Engineer: The target is an ASCH domain-containing protein from Alphaproteobacteria. Its site spans several helices and neighbouring loops, mixing charged and hydrophobic side chains. The binder is an antibody Fv.

Target sequence: MDGSGNDWRSLESFAFGDSPDMADRLLGFVLSGAKTATCWSVRDGQQTEIGKRMVVNDGAGQPRAVIETVSLEQLRFNEVGWTFALAEGEGDECLEDWREGHRAYFTRNGGFAPDMMLWCERFRLVETLDAKTLGEGARR

Starting design: VH: QITLKESGPTLVKPTQTLTLTCTVSGFSHLSTEVHWIRQPPGKALEWLGVIDFLGDTDYNAAFMSRLTITKDNSKNQVVLTMNNMDPVDTATYYCARWRLLLLQFRYWGQGTLVTVSS VL: DIQMTQSPSSLSASVGDRVTITCKASQDIGNRLAWYQQKPGKAPKLLIYDATIRLTGVPDRFSGSGYGTDFTFTISSLQPEDIATYFCQQYNNNSSTFGQGTKLEIK

Predicted starting complex, target first:
Amino acid sequence: MDGSGNDWRSLESFAFGDSPDMADRLLGFVLSGAKTATCWSVRDGQQTEIGKRMVVNDGAGQPRAVIETVSLEQLRFNEVGWTFALAEGEGDECLEDWREGHRAYFTRNGGFAPDMMLWCERFRLVETLDAKTLGEGARR
Amino acid sequence: QITLKESGPTLVKPTQTLTLTCTVSGFSHLSTEVHWIRQPPGKALEWLGVIDFLGDTDYNAAFMSRLTITKDNSKNQVVLTMNNMDPVDTATYYCARWRLLLLQFRYWGQGTLVTVSS
Amino acid sequence: DIQMTQSPSSLSASVGDRVTITCKASQDIGNRLAWYQQKPGKAPKLLIYDATIRLTGVPDRFSGSGYGTDFTFTISSLQPEDIATYFCQQYNNNSSTFGQGTKLEIK
Repeated sequence: MDGSGNDWRSLESFAFGDSPDMADRLLGFVLSGAKTATCWSVRDGQQTEIGKRMVVNDGAGQPRAVIETVSLEQLRFNEVGWTFALAEGEGDECLEDWREGHRAYFTRNGGFAPDMMLWCERFRLVETLDAKTLGEGARR
Repeated sequence: QITLKESGPTLVKPTQTLTLTCTVSGFSHLSTEVHWIRQPPGKALEWLGVIDFLGDTDYNAAFMSRLTITKDNSKNQVVLTMNNMDPVDTATYYCARWRLLLLQFRYWGQGTLVTVSS
Repeated sequence: DIQMTQSPSSLSASVGDRVTITCKASQDIGNRLAWYQQKPGKAPKLLIYDATIRLTGVPDRFSGSGYGTDFTFTISSLQPEDIATYFCQQYNNNSSTFGQGTKLEIK
């Protein structure tokens, strides 16, 4: 039934970013409603499809949110526009802020090129999962 | 364009409490993370603390006993309160925005000089 | 606490000269080092992050190198507008710390 509390436990899970601290912060933007988009290099493969639900973990690996893919497209890095960058909800005030941050990120994570291909996803927050719904906190 | 502007008194007497306000424009309050950093005349910058977009704070251990950072999302303001000021606390006080993926302070206010003397 | 030792504390050079400033970290910080420029009466301005990466818009004459504990900042051909104090900053842990700075003057 839709109120079982176990529906999300069978979903694939992931954490945003490349460190526990970054995962916590990016998840926080999702939970606040600011972040509704994400991107990654096409070299890492297609990780989702429209309608797929996934669990977002925090930096400690604990499930905190369920998201659903709303749209998915491929764009070159230098073709990403402000509308998508703003939807990433990471506090960028202009497109150049987004580009500088992502250049830094991709440089640290597998290499950067201005024309690299990205999977660009829009998603919605379906459900938040708090520590009490995960059972006993000592099980970490 | 992102701007930050510090405001508050420029002269404070020893033992008084300093209150400085950082007004942030061009940001969504849902993504605002503001740090306070000071620079005594002719000396290195000193990180004081941070308040993140959720209102969670962290402080430099050297200052944490007399330092409080709060925010007012309705006014896009972040407030630094520092108790028991001493002449050695004379410095230019900056607020700055840290950028997550860059891991750096990309945007700084112009700073305000606070002089602590009788 | 990670301490940053910067040298020299001041430097005088002519337009066109190559300028080199160093920072040493008290422990291994990988590439988590930035270089800032601060002109008198102004807020600091980020030039280089992750030890070697220029922020977009920063002129090519500015460069950084190093990894671990020893880092170098270079201005390949000094320009009049480069008069400033330059300092490094480590961000390998939660306690960001700054070098004391190098005041650069033109002869």

Analyst: Every structure and outcome here is a computed prediction, with nothing measured in an assay. Numbering runs sequentially along each chain, following no antibody scheme. Binder residues carry VH or VL, and all others are the target's. Each round edits the parent, the best design so far.

Engineer: Does VL Y49→D raise predicted binding?

Analyst: It doesn't; it lowers it sharply. This framework tyrosine hydrogen-bonds to target E100 and rests against A104. The variant cannot be placed reliably, but aspartate plausibly lacks the ring's reach and brings negative charge near E100.

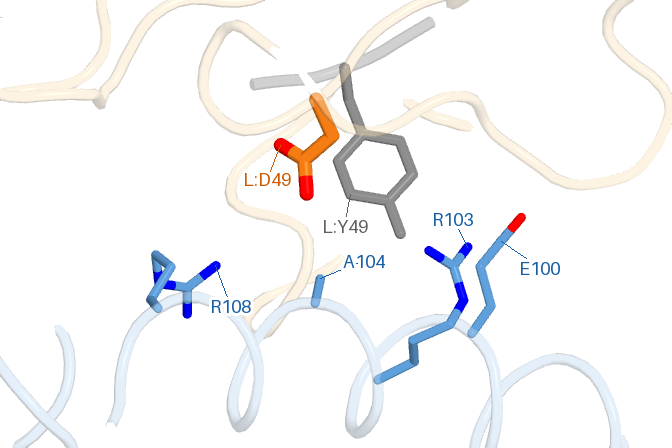
VL Y49→D, old side chain gray and new orange, with target E100, R103, A104 and R108 in blue. Dashes in these pictures mark polar contacts in a single prediction; the description keeps to bonds found in a majority of the models.

Engineer: Rate VH L101→I as positive, negative or null for predicted affinity.

Analyst: Strongly negative, most likely. This CDR-H3 leucine nestles against target M22, G101, H102 and Y105, while its backbone hydrogen-bonds to R108. Isoleucine yields no dependable arrangement. Since size and hydrophobicity are similar, branching next to the backbone may spoil the fit.

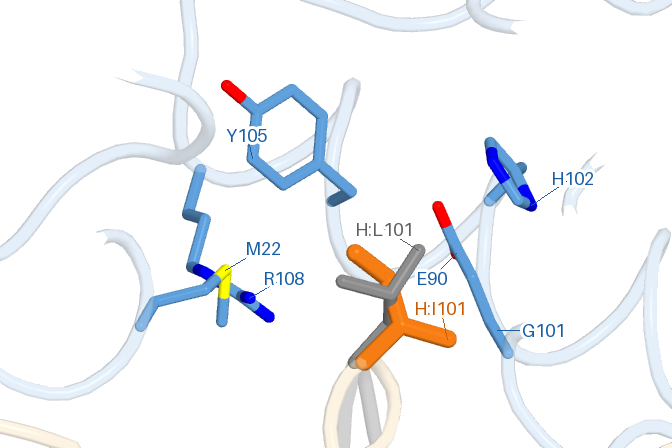
VH L101→I with target M22, G101, H102, Y105 and R108.

Engineer: How does VH L103→G fare against the parent?

Analyst: It is predicted to fare far worse. This CDR-H3 leucine lies against target R108, and the variant's placement is uncertain. Glycine removes the side chain and may also loosen the loop.

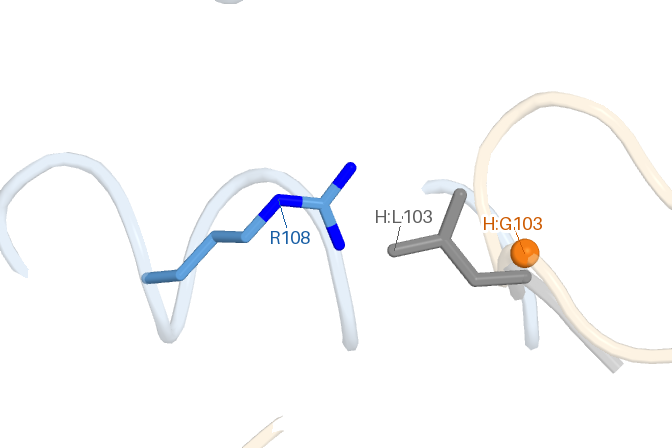
VH L103→G with target R108.

Engineer: Does VH F53→V compromise recognition?

Analyst: No, predicted recognition improves, and this becomes the parent. In CDR-H2, valine meets target G28 and F29 as phenylalanine does. VH L30 gains a backbone hydrogen bond to S32, while VH F27 and VH S31 lose hydrogen bonds. The smaller side chain may let neighbouring loops settle differently.

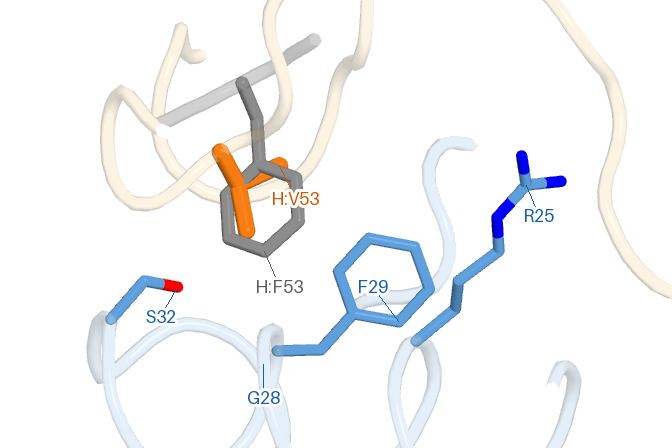
VH F53→V with target R25, G28, F29 and S32.

Engineer: Say whether VH R99→I/VH L100→V/VL L33→V raises predicted binding.

Analyst: It does, and all three carry forward. VH I99 gives up arginine's salt bridges to target D92 and D97. VH V100 keeps R25 and L26 and exchanges M22 for F29, while VL position 33 has no lasting contact either way. Elsewhere, VH R97 gains a salt bridge to E93 and VH L101 reaches L26. CDR-H3 may seat better, but no single edit can take the credit.

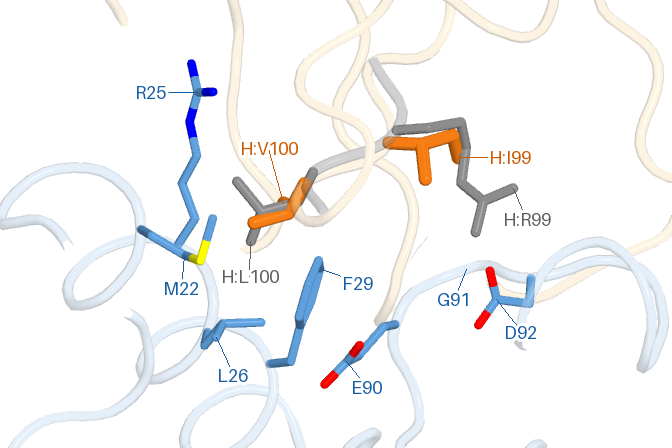
VH R99→I/VH L100→V with target R25, L26, F29, G91 and D92.

Engineer: Is VH L103→K positive, negative or null for modelled affinity?

Analyst: Null, most likely, so the parent stays. Lysine keeps leucine's contacts with target M22 and R108, presumably through its long hydrocarbon stem. It adds a salt bridge to D18, which repulsion from nearby R108 may offset.

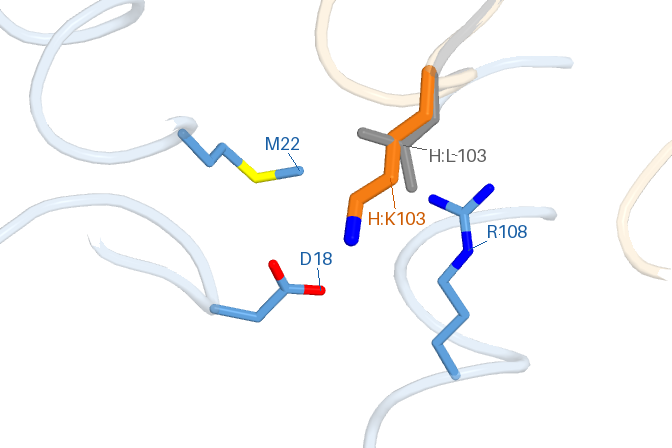
VH L103→K with target D18, M22 and R108.

Engineer: Describe how VH R106→K compares with the parent.

Analyst: It fares about equally in the prediction and is not kept. In CDR-H3, lysine forms a salt bridge with target D97, which arginine only grazes. VH Y107 gains a hydrogen bond to E93, but VH R97 loses its salt bridge there, suggesting an even trade.

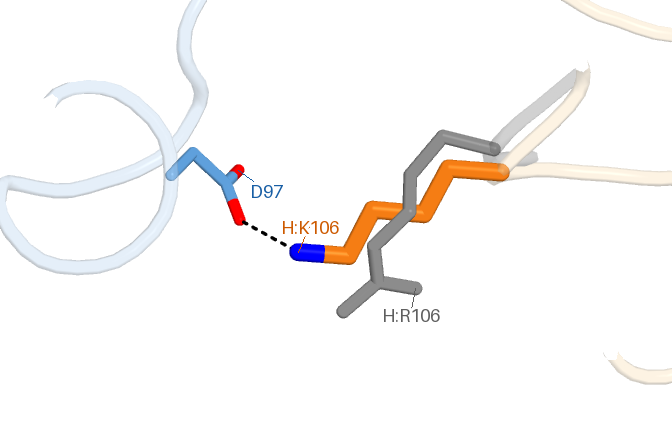
VH R106→K with target D97.

Engineer: Does VH F27→I/VH R97→Y/VH L101→G compromise recognition?

Analyst: Yes, predicted recognition suffers badly. VH G101 only brushes the helix that leucine fits against. VH Y97 hydrogen-bonds to target E93 but loses arginine's salt bridge and its bond to the G91 backbone. In CDR-H1, VH position 27 shifts from L86 to E93. Lost hydrophobic burial and lost charge pairing could both contribute.

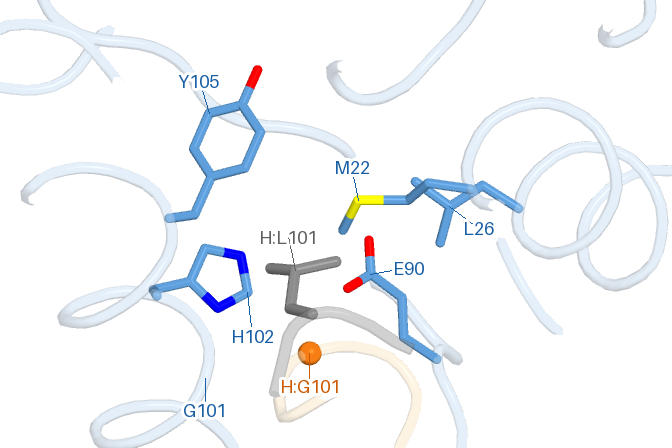
VH L101→G with target L26, G101, H102 and Y105.

Engineer: Does VH F27→V/VH R97→Y/VH L101→V raise expected binding?

Analyst: It doesn't; it lowers it greatly. VH V101 retains target G101, H102, Y105 and the backbone bond to R108, though not L26. VH V27 leaves L86 for E93, and VH Y97 again lacks arginine's salt bridge and G91 bond. Preserving much of the helix contact does not rescue the combination, although the edits' separate costs remain unknown.

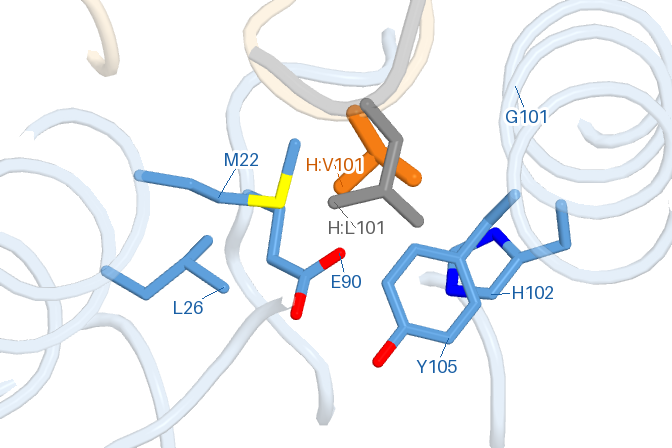
VH L101→V with target L26, G101, H102 and Y105.

Engineer: Rate VH R97→N/VH L102→T for predicted affinity.

Analyst: Strongly negative, most likely. The short, neutral asparagine loses the salt bridge to target E93 and scarcely reaches G91. VH position 102 trades its backbone hydrogen bond to R108 for contact with E100, and VH L103 also loses R108. Another setback on replacing VH R97 suggests that it matters, but the threonine could also be responsible.

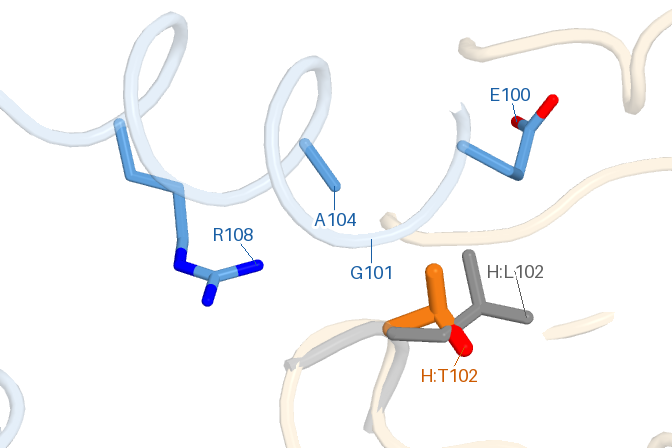
VH L102→T with target E100, G101, A104 and R108.

Engineer: How does the VL N94→T variant fare?

Analyst: About equally, by prediction, and the parent stands. This CDR-L3 asparagine only skims target D21, and threonine makes no persistent contact, so little seems to be at stake.

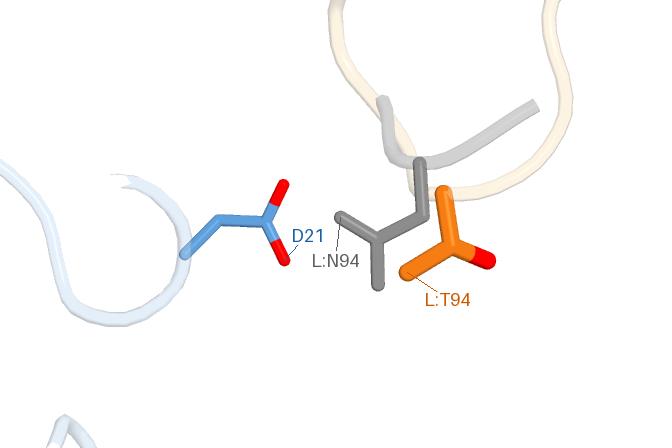
VL N94→T with target D21.

Engineer: Is recognition compromised by VL Y49→E?

Analyst: Yes, modelled recognition is severely compromised. Glutamate hardly engages target E100 and A104, losing tyrosine's hydrogen bond and packing. The VH R97 salt bridge and the VH L102 bond to R108 also disappear. As with aspartate, an acid near E100 seems a poor substitute for a ring with a hydrogen-bond donor.

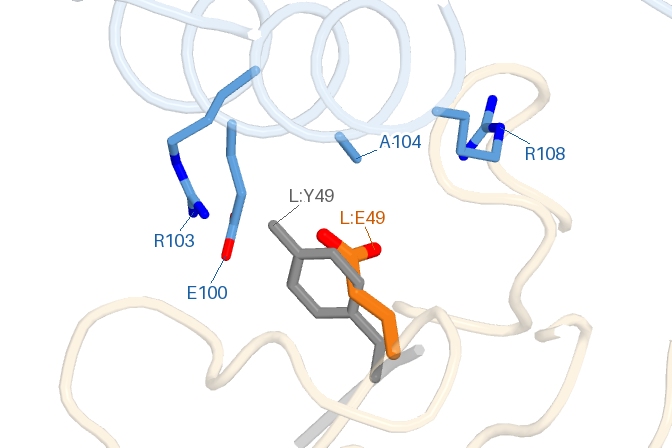
VL Y49→E with target E100, R103, A104 and R108.

Engineer: Say whether VH S31→N/VH D52→Y raises computed binding.

Analyst: It does, giving a new parent. VH position 31 trades contact with target F29 for a hydrogen bond to S32 and contact with A34. Where aspartate has no steady partner, VH Y52 lies against R140 and hydrogen-bonds to it; aromatic rings generally suit arginine's flat, charged end. VH F27 also gains W82, while VH L30 releases S32. Either edit or both may drive the gain.

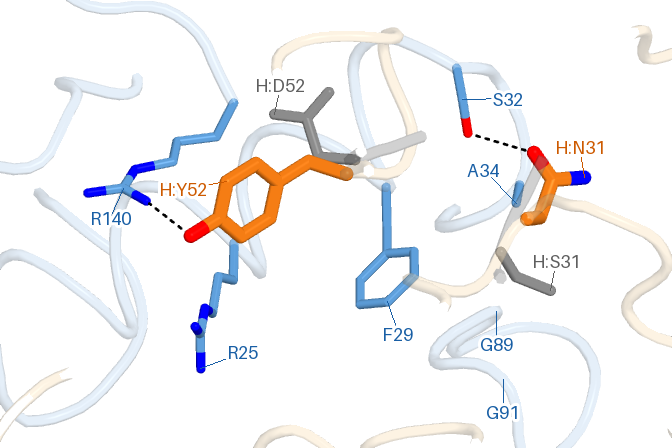
VH S31→N/VH D52→Y with target F29, S32, A34 and R140.

Engineer: Is VH T32→R/VL N31→I positive, negative or null for expected affinity?

Analyst: Negative, most likely. The threonine lightly touches target F29, whereas arginine finds no stable partner, and VL I31 makes only a glancing new contact with R108. VH S28 loses contacts with G91 and E93, and VH D56 its hydrogen bond to R140, so the harm may be indirect.

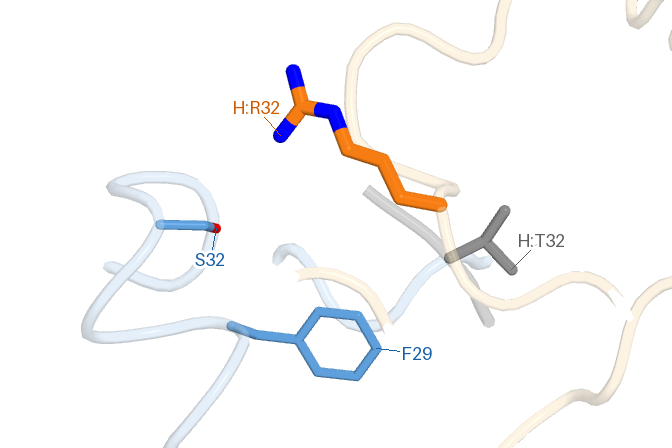
VH T32→R with target F29 and S32.

Engineer: Describe how VH W98→D fares against the parent.

Analyst: It is predicted to fare about equally and is not kept. In CDR-H3, aspartate turns a marginal contact with target R25 into a salt bridge. However, VH V100 and VH L101 lose L26, and VH L102 its backbone bond to R108, which may cancel the benefit.

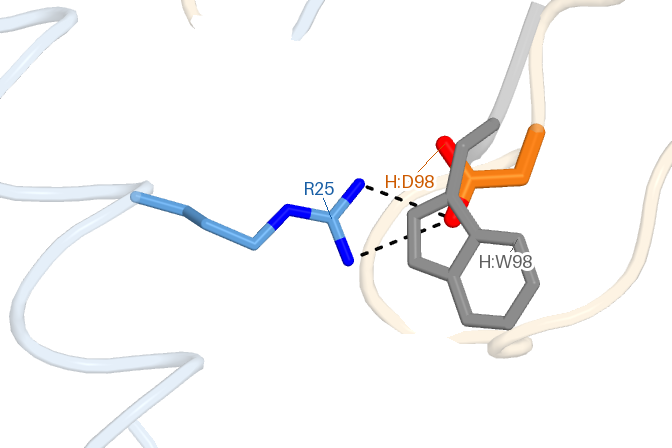
VH W98→D with target R25.

Engineer: Which design is best overall?

Analyst: The one carrying VH S31→N/VH D52→Y/VH F53→V/VH R99→I/VH L100→V/VL L33→V. It is predicted to do far better than the start, with a confidently modelled interface.

Its sequence: VH: QITLKESGPTLVKPTQTLTLTCTVSGFSHLNTEVHWIRQPPGKALEWLGVIYVLGDTDYNAAFMSRLTITKDNSKNQVVLTMNNMDPVDTATYYCARWIVLLLQFRYWGQGTLVTVSS VL: DIQMTQSPSSLSASVGDRVTITCKASQDIGNRVAWYQQKPGKAPKLLIYDATIRLTGVPDRFSGSGYGTDFTFTISSLQPEDIATYFCQQYNNNSSTFGQGTKLEIK

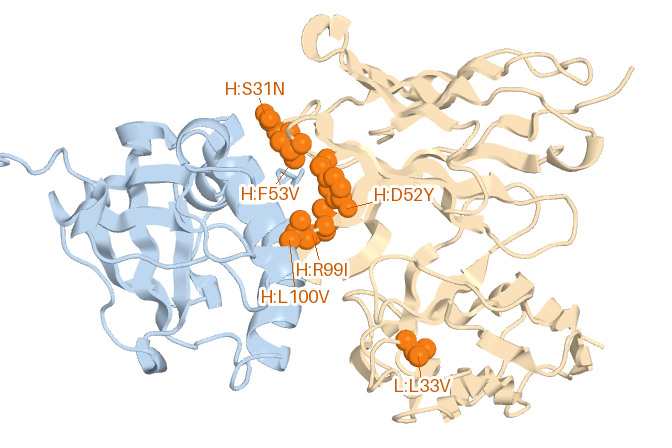
The final complex, target pale blue and binder pale orange, with side chains that differ from the start as orange spheres.

Engineer: What does this target want from a binder?

Analyst: The predictions favor a hydrophobic CDR-H3 tip against its helices: valine at VH 100 beside target L26 and F29, leucine at VH 101 against H102 and Y105, and a substantial side chain, leucine or lysine, at VH 103 by R108. Nearby, they prefer valine to phenylalanine at VH 53, against F29.

Around that centre, they favor tyrosine at VL 49 for target E100. On the evidence of combined edits only, they also favor arginine at VH 97 for G91 and E93, phenylalanine at VH 27 for W82 and L86, asparagine at VH 31 for S32, and tyrosine at VH 52 for R140.

They disfavor acids at VL 49, glycine at VH 103, and even isoleucine at VH 101. A new salt bridge brings no clear predicted gain at VH 98, VH 103 or VH 106, where each comes with contacts lost elsewhere.